# Designing a minibinder for a Clostridium HPt domain

The target is an HPt domain-containing protein from Clostridium, possibly just one domain of it. Its site is largely helical, with hydrophobic side chains set among polar and charged ones.

Target sequence: MNITEKDLVVEVKEKYRDLVPIFLNARLSDVEKLEVAVEFSDFETVGLIGHSIHGAGGSYGFQFASKLGEELEAAAARENSTEIIAIINSLREYLASVKVTYID

Starting binder, 82 residues: MDEELYDILEDMKDDIADLSNKKDLSPSVIEIVKFKFKEYIQMLKVLMDQSDDDDDEEEIEEQIRKLIAEYKEFIEKVKETQ

The two are predicted to dock like this:
């Protein structure tokens, strides 16, 4: 999964500014849970977390996170640990690099 | 009144409903659901504290009460399956 420069910019309404740290911290926690789950071949957990990231990412405008969540869900259905690990790494890199711009 | 607020609230309710209505509650699923309840309650409290509109604040407070009640029901469901 290749992250482009415009994937890294997310526009959020000012009134929702204080939700952003909560959202991002929860996704970092998801990364940690995903790492444990894939280590134990717990593909059910990977799929559930992927599904949740897909929905939450879309709702908050973090479209690239949403796409990674969808891909996690698909990779879990294939039970493909190599794909899952690559997606987890992409998600971690995205969360470390994403820039949030606040608008009215 | 805000369409974006209502969308956020609806998505939260849908996510919780999808997770908490599973018939086979593995330990992993249980922990995911608990985490999601806590995440959403925290977000709702932030939205409530920031509200300038008493009608929006009251609506958010009602959603917090409903979510806490759903969490208690989920916990009781988990105890019954043990």
């Amino acid at each position: 999964m290749n992250i482009t420069e415009k994937d890294l910019v997310v526009e959020v309404k000012e009134k929702y500014r204080d939700l952003v740290p909560i959202f991002l911290n929860a996704r970092l926690s998801d990364v940690e849970k995903l790492e444990v789950a894939v280590e134990f071949s717990d593909f059910e957990t990977v799929g559930l977390i992927g599904h949740s990231i897909h929905g939450a990412g879309g709702s908050y405008g973090f479209q690239f996170a949403s796409k990674l969540g969808e891909e996690l869900e698909a990779a879990a259905a294939r039970e493909n640990s190599t794909e899952i690990i690559a997606i987890i790494n992409s998600l971690r890199e995205y969360l470390a690099s994403v820039k949030v711009t606040y608008i009215d | 009144m805000d369409e974006e607020l209502y969308d956020i609230l609806e998505d939260m309710k849908d996510d919780i409903a999808d997770l908490s209505n599973k018939k086979d509650l593995s330990p992993s699923v249980i922990e995911i659901v608990k985490f999601k309840f806590k995440e959403y309650i925290q977000m709702l409290k932030v939205l409530m504290d920031q509200s300038d509109d008493d009608d929006d604040e009251e609506e958010i407070e009602e959603q917090i009460r409903k979510l806490i009640a759903e969490y208690k029901e989920f916990i009781e469901k988990v105890k019954e399956t043990q």

All structures here are computed, and each outcome reflects how a prediction model rates that variant's interface, not a measurement. Each design modifies the best one so far, called the incumbent.

## 1. K36R

Binder K36, in helix 2, hydrogen-bonds to target S52 and lies near the like-charged R27. What happens with arginine?

Prediction: Computed binding goes up sharply, and this design becomes the incumbent. Arginine keeps both neighbours and adds a salt bridge to target D30, which probably outweighs the repulsion.

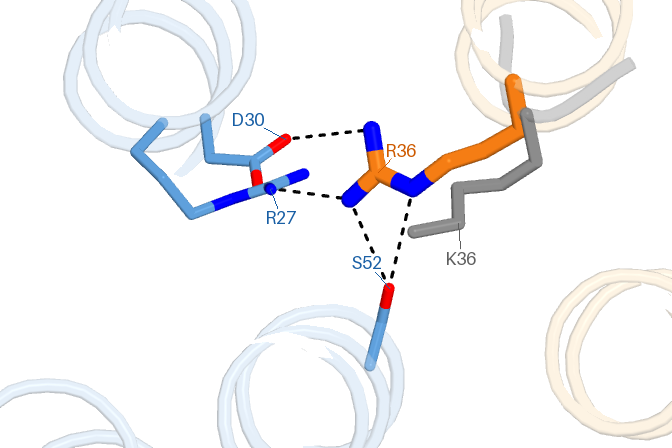
K36R beside target R27, D30 and S52, with the old side chain gray, the new one orange and target residues blue. In every panel, a dashed line is a polar contact in that particular model; a bond that most other predictions lack is treated as absent in the text.

## 2. E4R

Binder E4, in helix 1, lies against target K13 and Y16, forming a salt bridge with K13. How does reversing its charge play out?

Prediction: The change is predicted to be harmful and is dropped. Arginine reaches target Y16, L19, Y60 and the S59 backbone, apparently too little to repay the lost salt bridge.

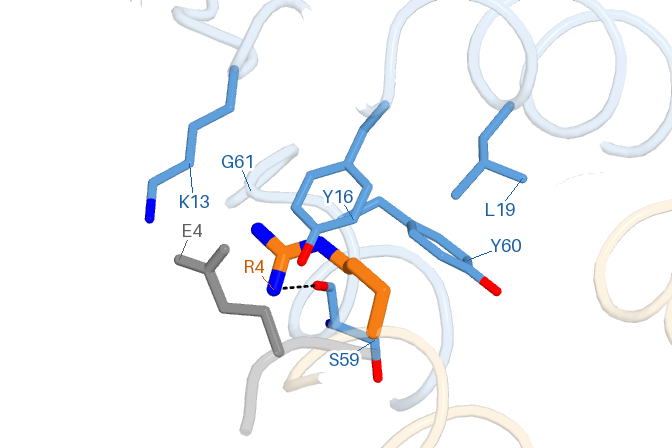
E4R with target K13, Y16, L19, S59 and Y60.

## 3. E4Y

What if binder E4, the partner of target K13, becomes tyrosine instead?

Prediction: This is a far poorer predicted binder, so glutamate stays. The ring meets target Y16, L19 and Y60, and its hydroxyl hydrogen-bonds to the Y60 backbone. Again, new packing seems no substitute for the charge pair.

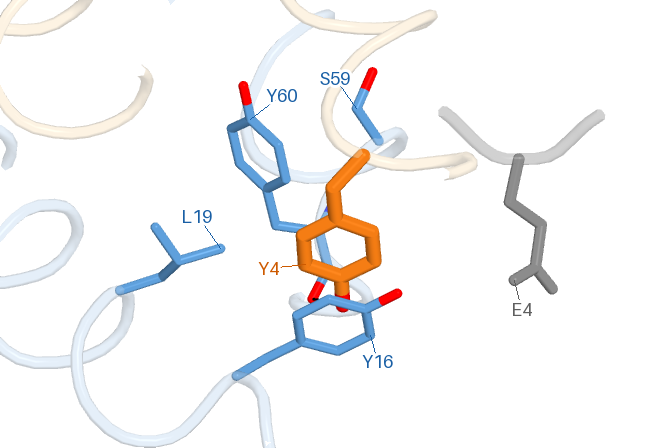
E4Y near target Y16, L19, S59 and Y60, with the old binder laid onto the new pose.

## 4. L47M

Binder L47, in helix 2, rests on target Y16 and L19. How does flexible methionine compare?

Prediction: Computed binding goes down, and leucine stays. Methionine trades target Y16 for Y60, the binder shifts, and the salt bridges to target K13 and K15 disappear. Leucine's shape may help seat this end.

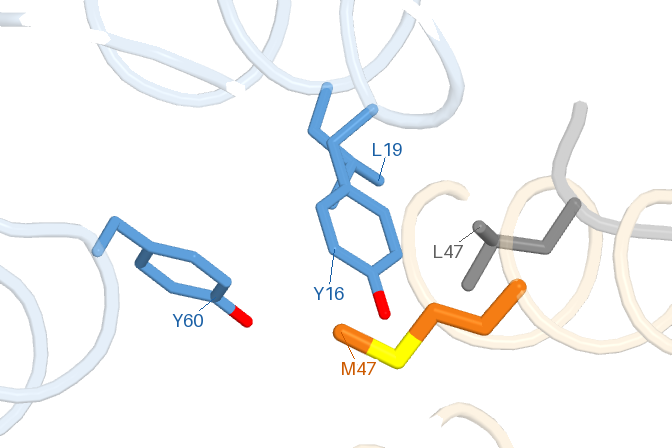
L47M among target Y16, L19 and Y60.

## 5. L19Q

The binder's own L19, in helix 1, contacts target L48. What does a polar glutamine do here?

Prediction: It is predicted to impair binding and is set aside. Glutamine only grazes target L48 and S52, suggesting that the hydrophobic contact between the leucines is useful.

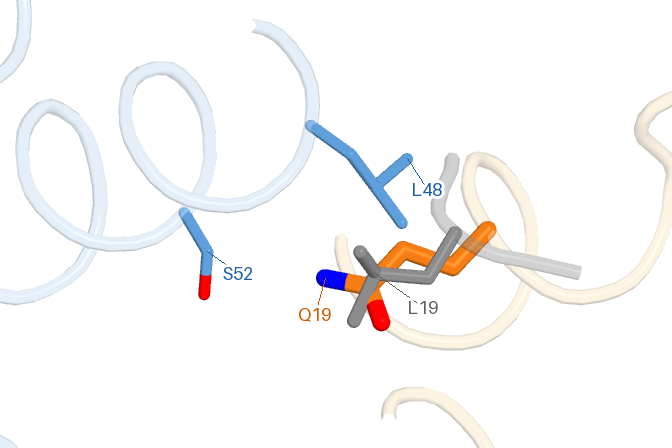
L19Q beside target L48 and S52.

## 6. D2N

Binder D2, in the opening loop, forms a salt bridge with target K15. What follows from swapping the acid for an amide?

Prediction: Computed binding falls steeply, so aspartate remains. Asparagine scarcely reaches target K15 or Y16. Since its size is similar, the missing charge is the likely cause.

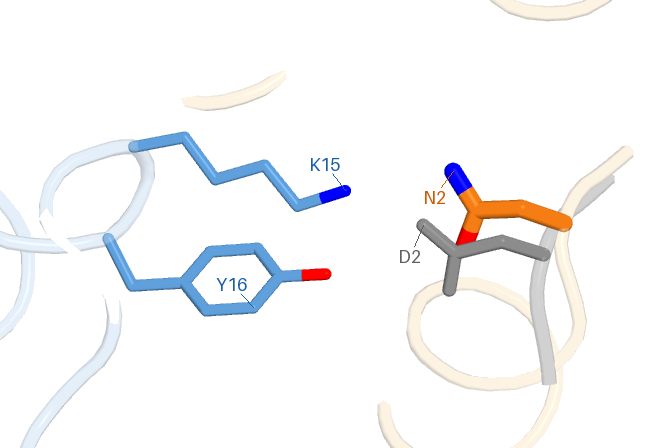
D2N near target K15 and Y16.

## 7. E4Q and L47F

Binder E4 pairs with target K13, while binder L47 touches target Y16 and L19. How do glutamine and phenylalanine fare together?

Prediction: The pair makes a poorer predicted binder, and neither is kept. Phenylalanine retains leucine's partners, but glutamine holds only target Y16. The lost K13 pairing could contribute, although the two effects cannot be separated.

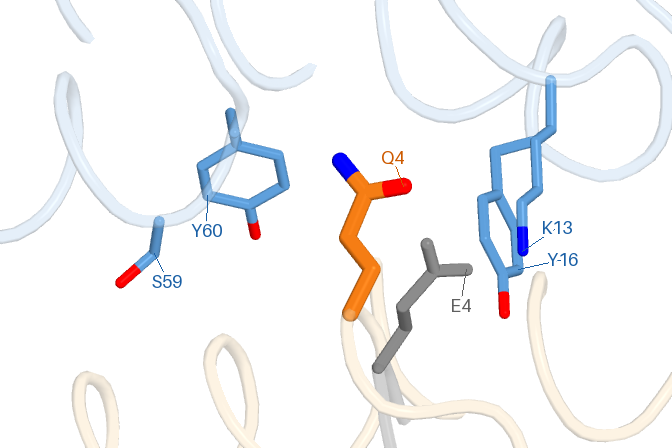
E4Q with target K13, Y16, S59 and Y60.

## 8. M43Y and Q50M

In helix 2, binder M43 nestles among target L19, I22, F23 and Y60, while binder Q50 brushes target K15 and D18. What comes of changing both?

Prediction: Together they are predicted to be very harmful and are discarded. Tyrosine loses target Y60, and the new methionine meets target Y16. A rigid ring may fit this hydrophobic patch badly, though either change could be responsible.

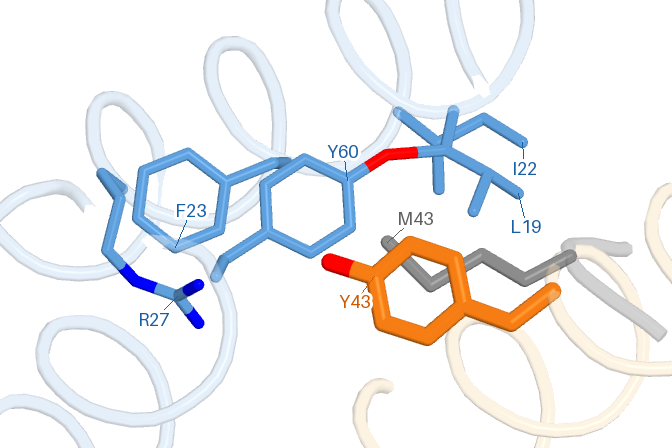
M43Y among target L19, I22, F23 and Y60.

## 9. D15S

Binder D15, in helix 1, presses against target S52 and hydrogen-bonds to it. What about the smaller serine?

Prediction: Computed binding drops a long way, and the incumbent stands. The hydrogen bond survives, but the packing goes, as does that of binder D18 on target H51. Aspartate's size or charge probably matters too.

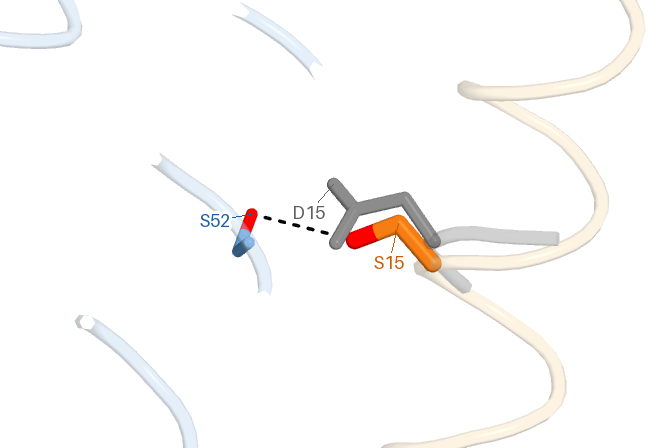
D15S beside target S52.

## 10. D2K and L47F

Binder D2 pairs with target K15, and binder L47 sits on target Y16 and L19. Where do lysine and phenylalanine take the design?

Prediction: They are predicted to impair binding, and neither carries forward. Phenylalanine keeps both contacts, but lysine finds no lasting partner, the binder moves, and its E4 leaves target K13. Placing a positive charge near the target's lysines plausibly contributes.

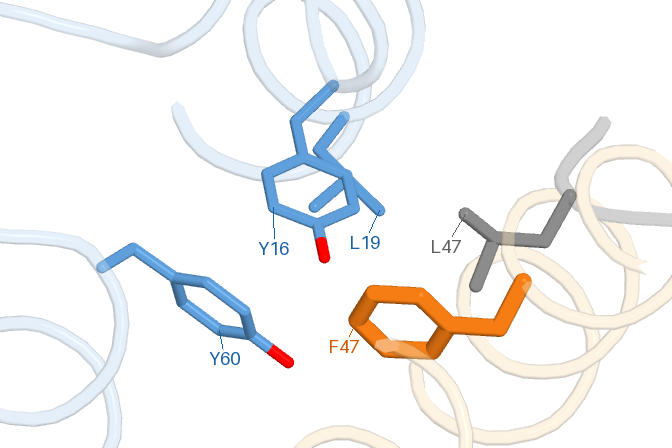
L47F with target Y16, L19 and Y60.

## 11. M12Y

Binder M12, in helix 1, makes only glancing contact with target Y60. What does a larger ring bring?

Prediction: The result is a much poorer predicted binder, so methionine stays. Tyrosine does lie against Y60, but hydrogen bonds to target S59 and H51 vanish, perhaps because its bulk displaces helix 1.

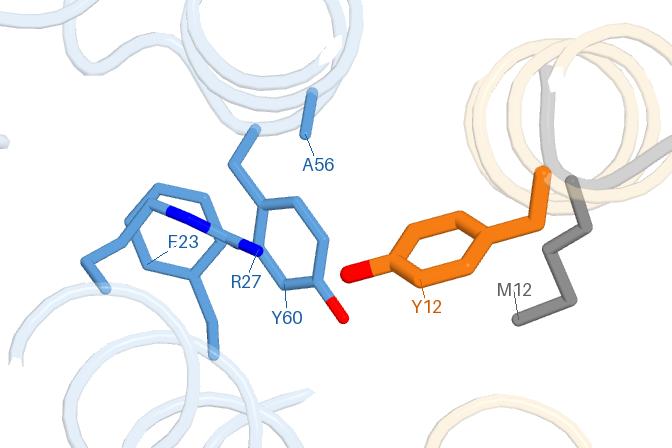
M12Y near target F23, R27, A56 and Y60.

## 12. D15E and L19F

Binder D15 engages target S52, and binder L19 meets target L48. What if both grow while keeping their chemical character?

Prediction: Computed binding declines, and both changes are dropped. Their contacts persist, while binder D18 stops packing against target H51. Beyond that, the contacts offer little explanation.

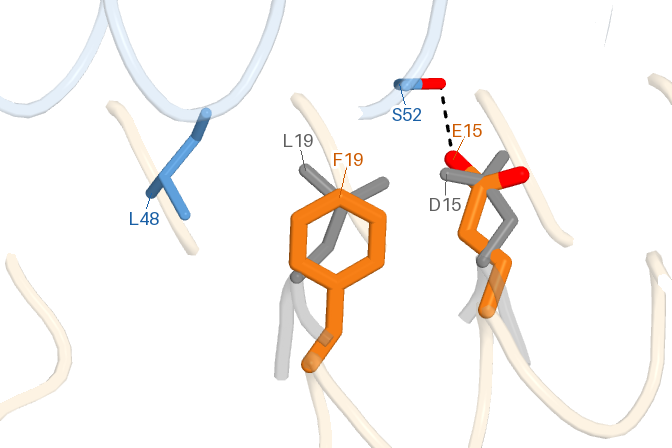
D15E and L19F beside target L48 and S52.

## 13. D11N

Binder D11, in helix 1, touches target S59 and hydrogen-bonds to it. How does an amide in place of this acid behave?

Prediction: The change is predicted to be helpful and joins K36R in the incumbent. Asparagine stays against S59 and hydrogen-bonds to the backbone of target A56. Unlike charged aspartate, it can donate a hydrogen bond, which may suit this surface.

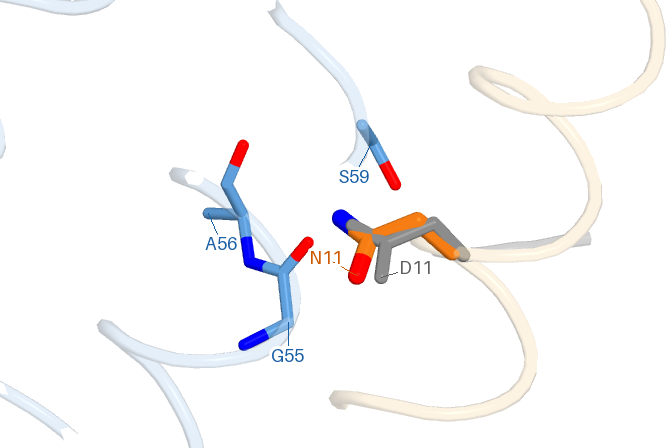
D11N with target G55, A56 and S59.

## 14. D15R

Binder D15 still leans on target S52 and hydrogen-bonds to it. What does a long, positive side chain do?

Prediction: It is predicted to impair binding severely and is not kept. Arginine abandons S52 and merely skims target G55. As with the earlier replacements, a short acid seems the better fit.

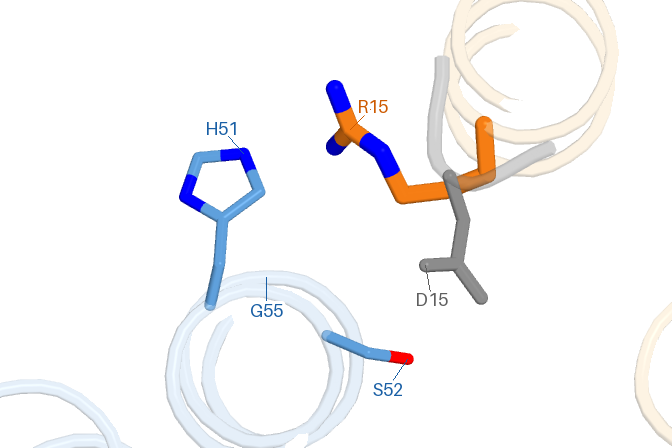
D15R near target H51, S52 and G55.

## 15. R36A

Binder R36 engages target D30 and S52 but sits close to the positive R27. What is the effect of trimming it to alanine?

Prediction: Computed binding plunges, so arginine remains. Alanine makes no stable contact with the target. Any relief from repulsion appears small beside the lost salt bridge and hydrogen bond.

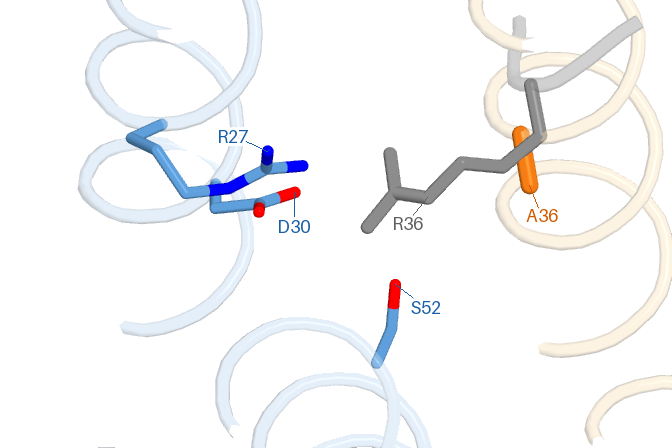
R36A beside target R27, D30 and S52.

## 16. L5W

Binder L5, in helix 1, makes a backbone hydrogen bond to target Y16. How does bulky tryptophan fare?

Prediction: The change is predicted to be harmless but no real gain, and the incumbent stands. Tryptophan hardly contacts Y16, so its extra surface probably goes unused.

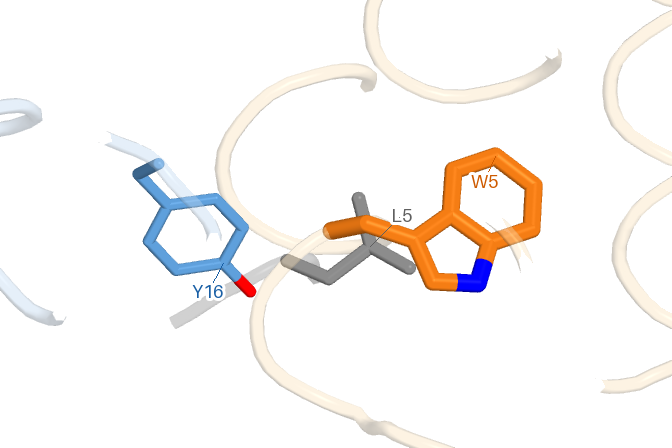
L5W near target Y16.

## 17. S28R and Q42K

In helix 2, binder S28 just brushes target D42 and T45, while binder Q42 rests on target I22. What do two added positive charges do?

Prediction: The pair is predicted to improve binding, and both are kept. Arginine lies against target D42 and forms a salt bridge with it, while lysine retains the I22 contact. The bridge is a plausible reason, but neither change is tested alone.

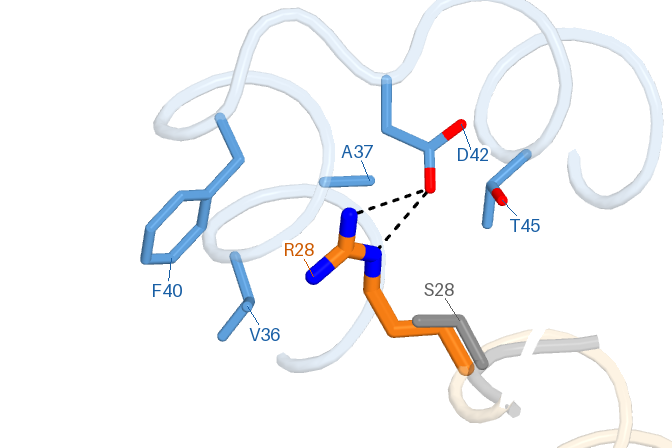
S28R with target V36, A37, F40, D42 and T45.

## What this target wants

The best design carries K36R, D11N, S28R and Q42K. It is a far better predicted binder than the start, with a confidently modelled interface.

Final sequence: MDEELYDILENMKDDIADLSNKKDLSPRVIEIVKFRFKEYIKMLKVLMDQSDDDDDEEEIEEQIRKLIAEYKEFIEKVKETQ

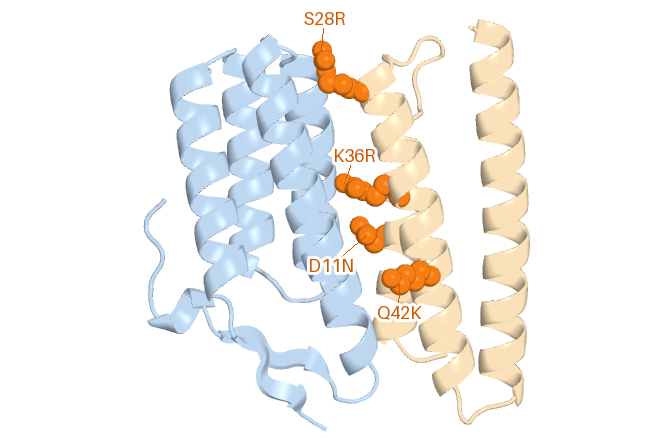
The final complex, with the target pale blue, the binder pale orange and side chains that differ from the start as orange spheres.

The predictions favor charges matched to local partners. On the binder, that means acids at positions 2 and 4 for target K15 and K13, and arginine at 36 for target D30 and S52. Arginine at 28, facing target D42, is favored in combination with lysine at 42.

Along binder helix 1, they favor short polar side chains: asparagine at 11, which reaches the backbone of target G55 in the final model, and aspartate at 15 against target S52. Binder D18 sits against target H51, and binder L19 supplies a hydrophobic partner for target L48. In helix 2, binder M43, V46 and L47 cover the patch formed by target Y16, L19, I22, F23 and Y60.

The predictions discourage removing the acids at binder positions 2, 4 and 15, making 19 polar, trimming 36 or replacing the leucine at 47. No design with an added aromatic ring improves computed binding, so a new contact is best weighed against the existing ones it may cost.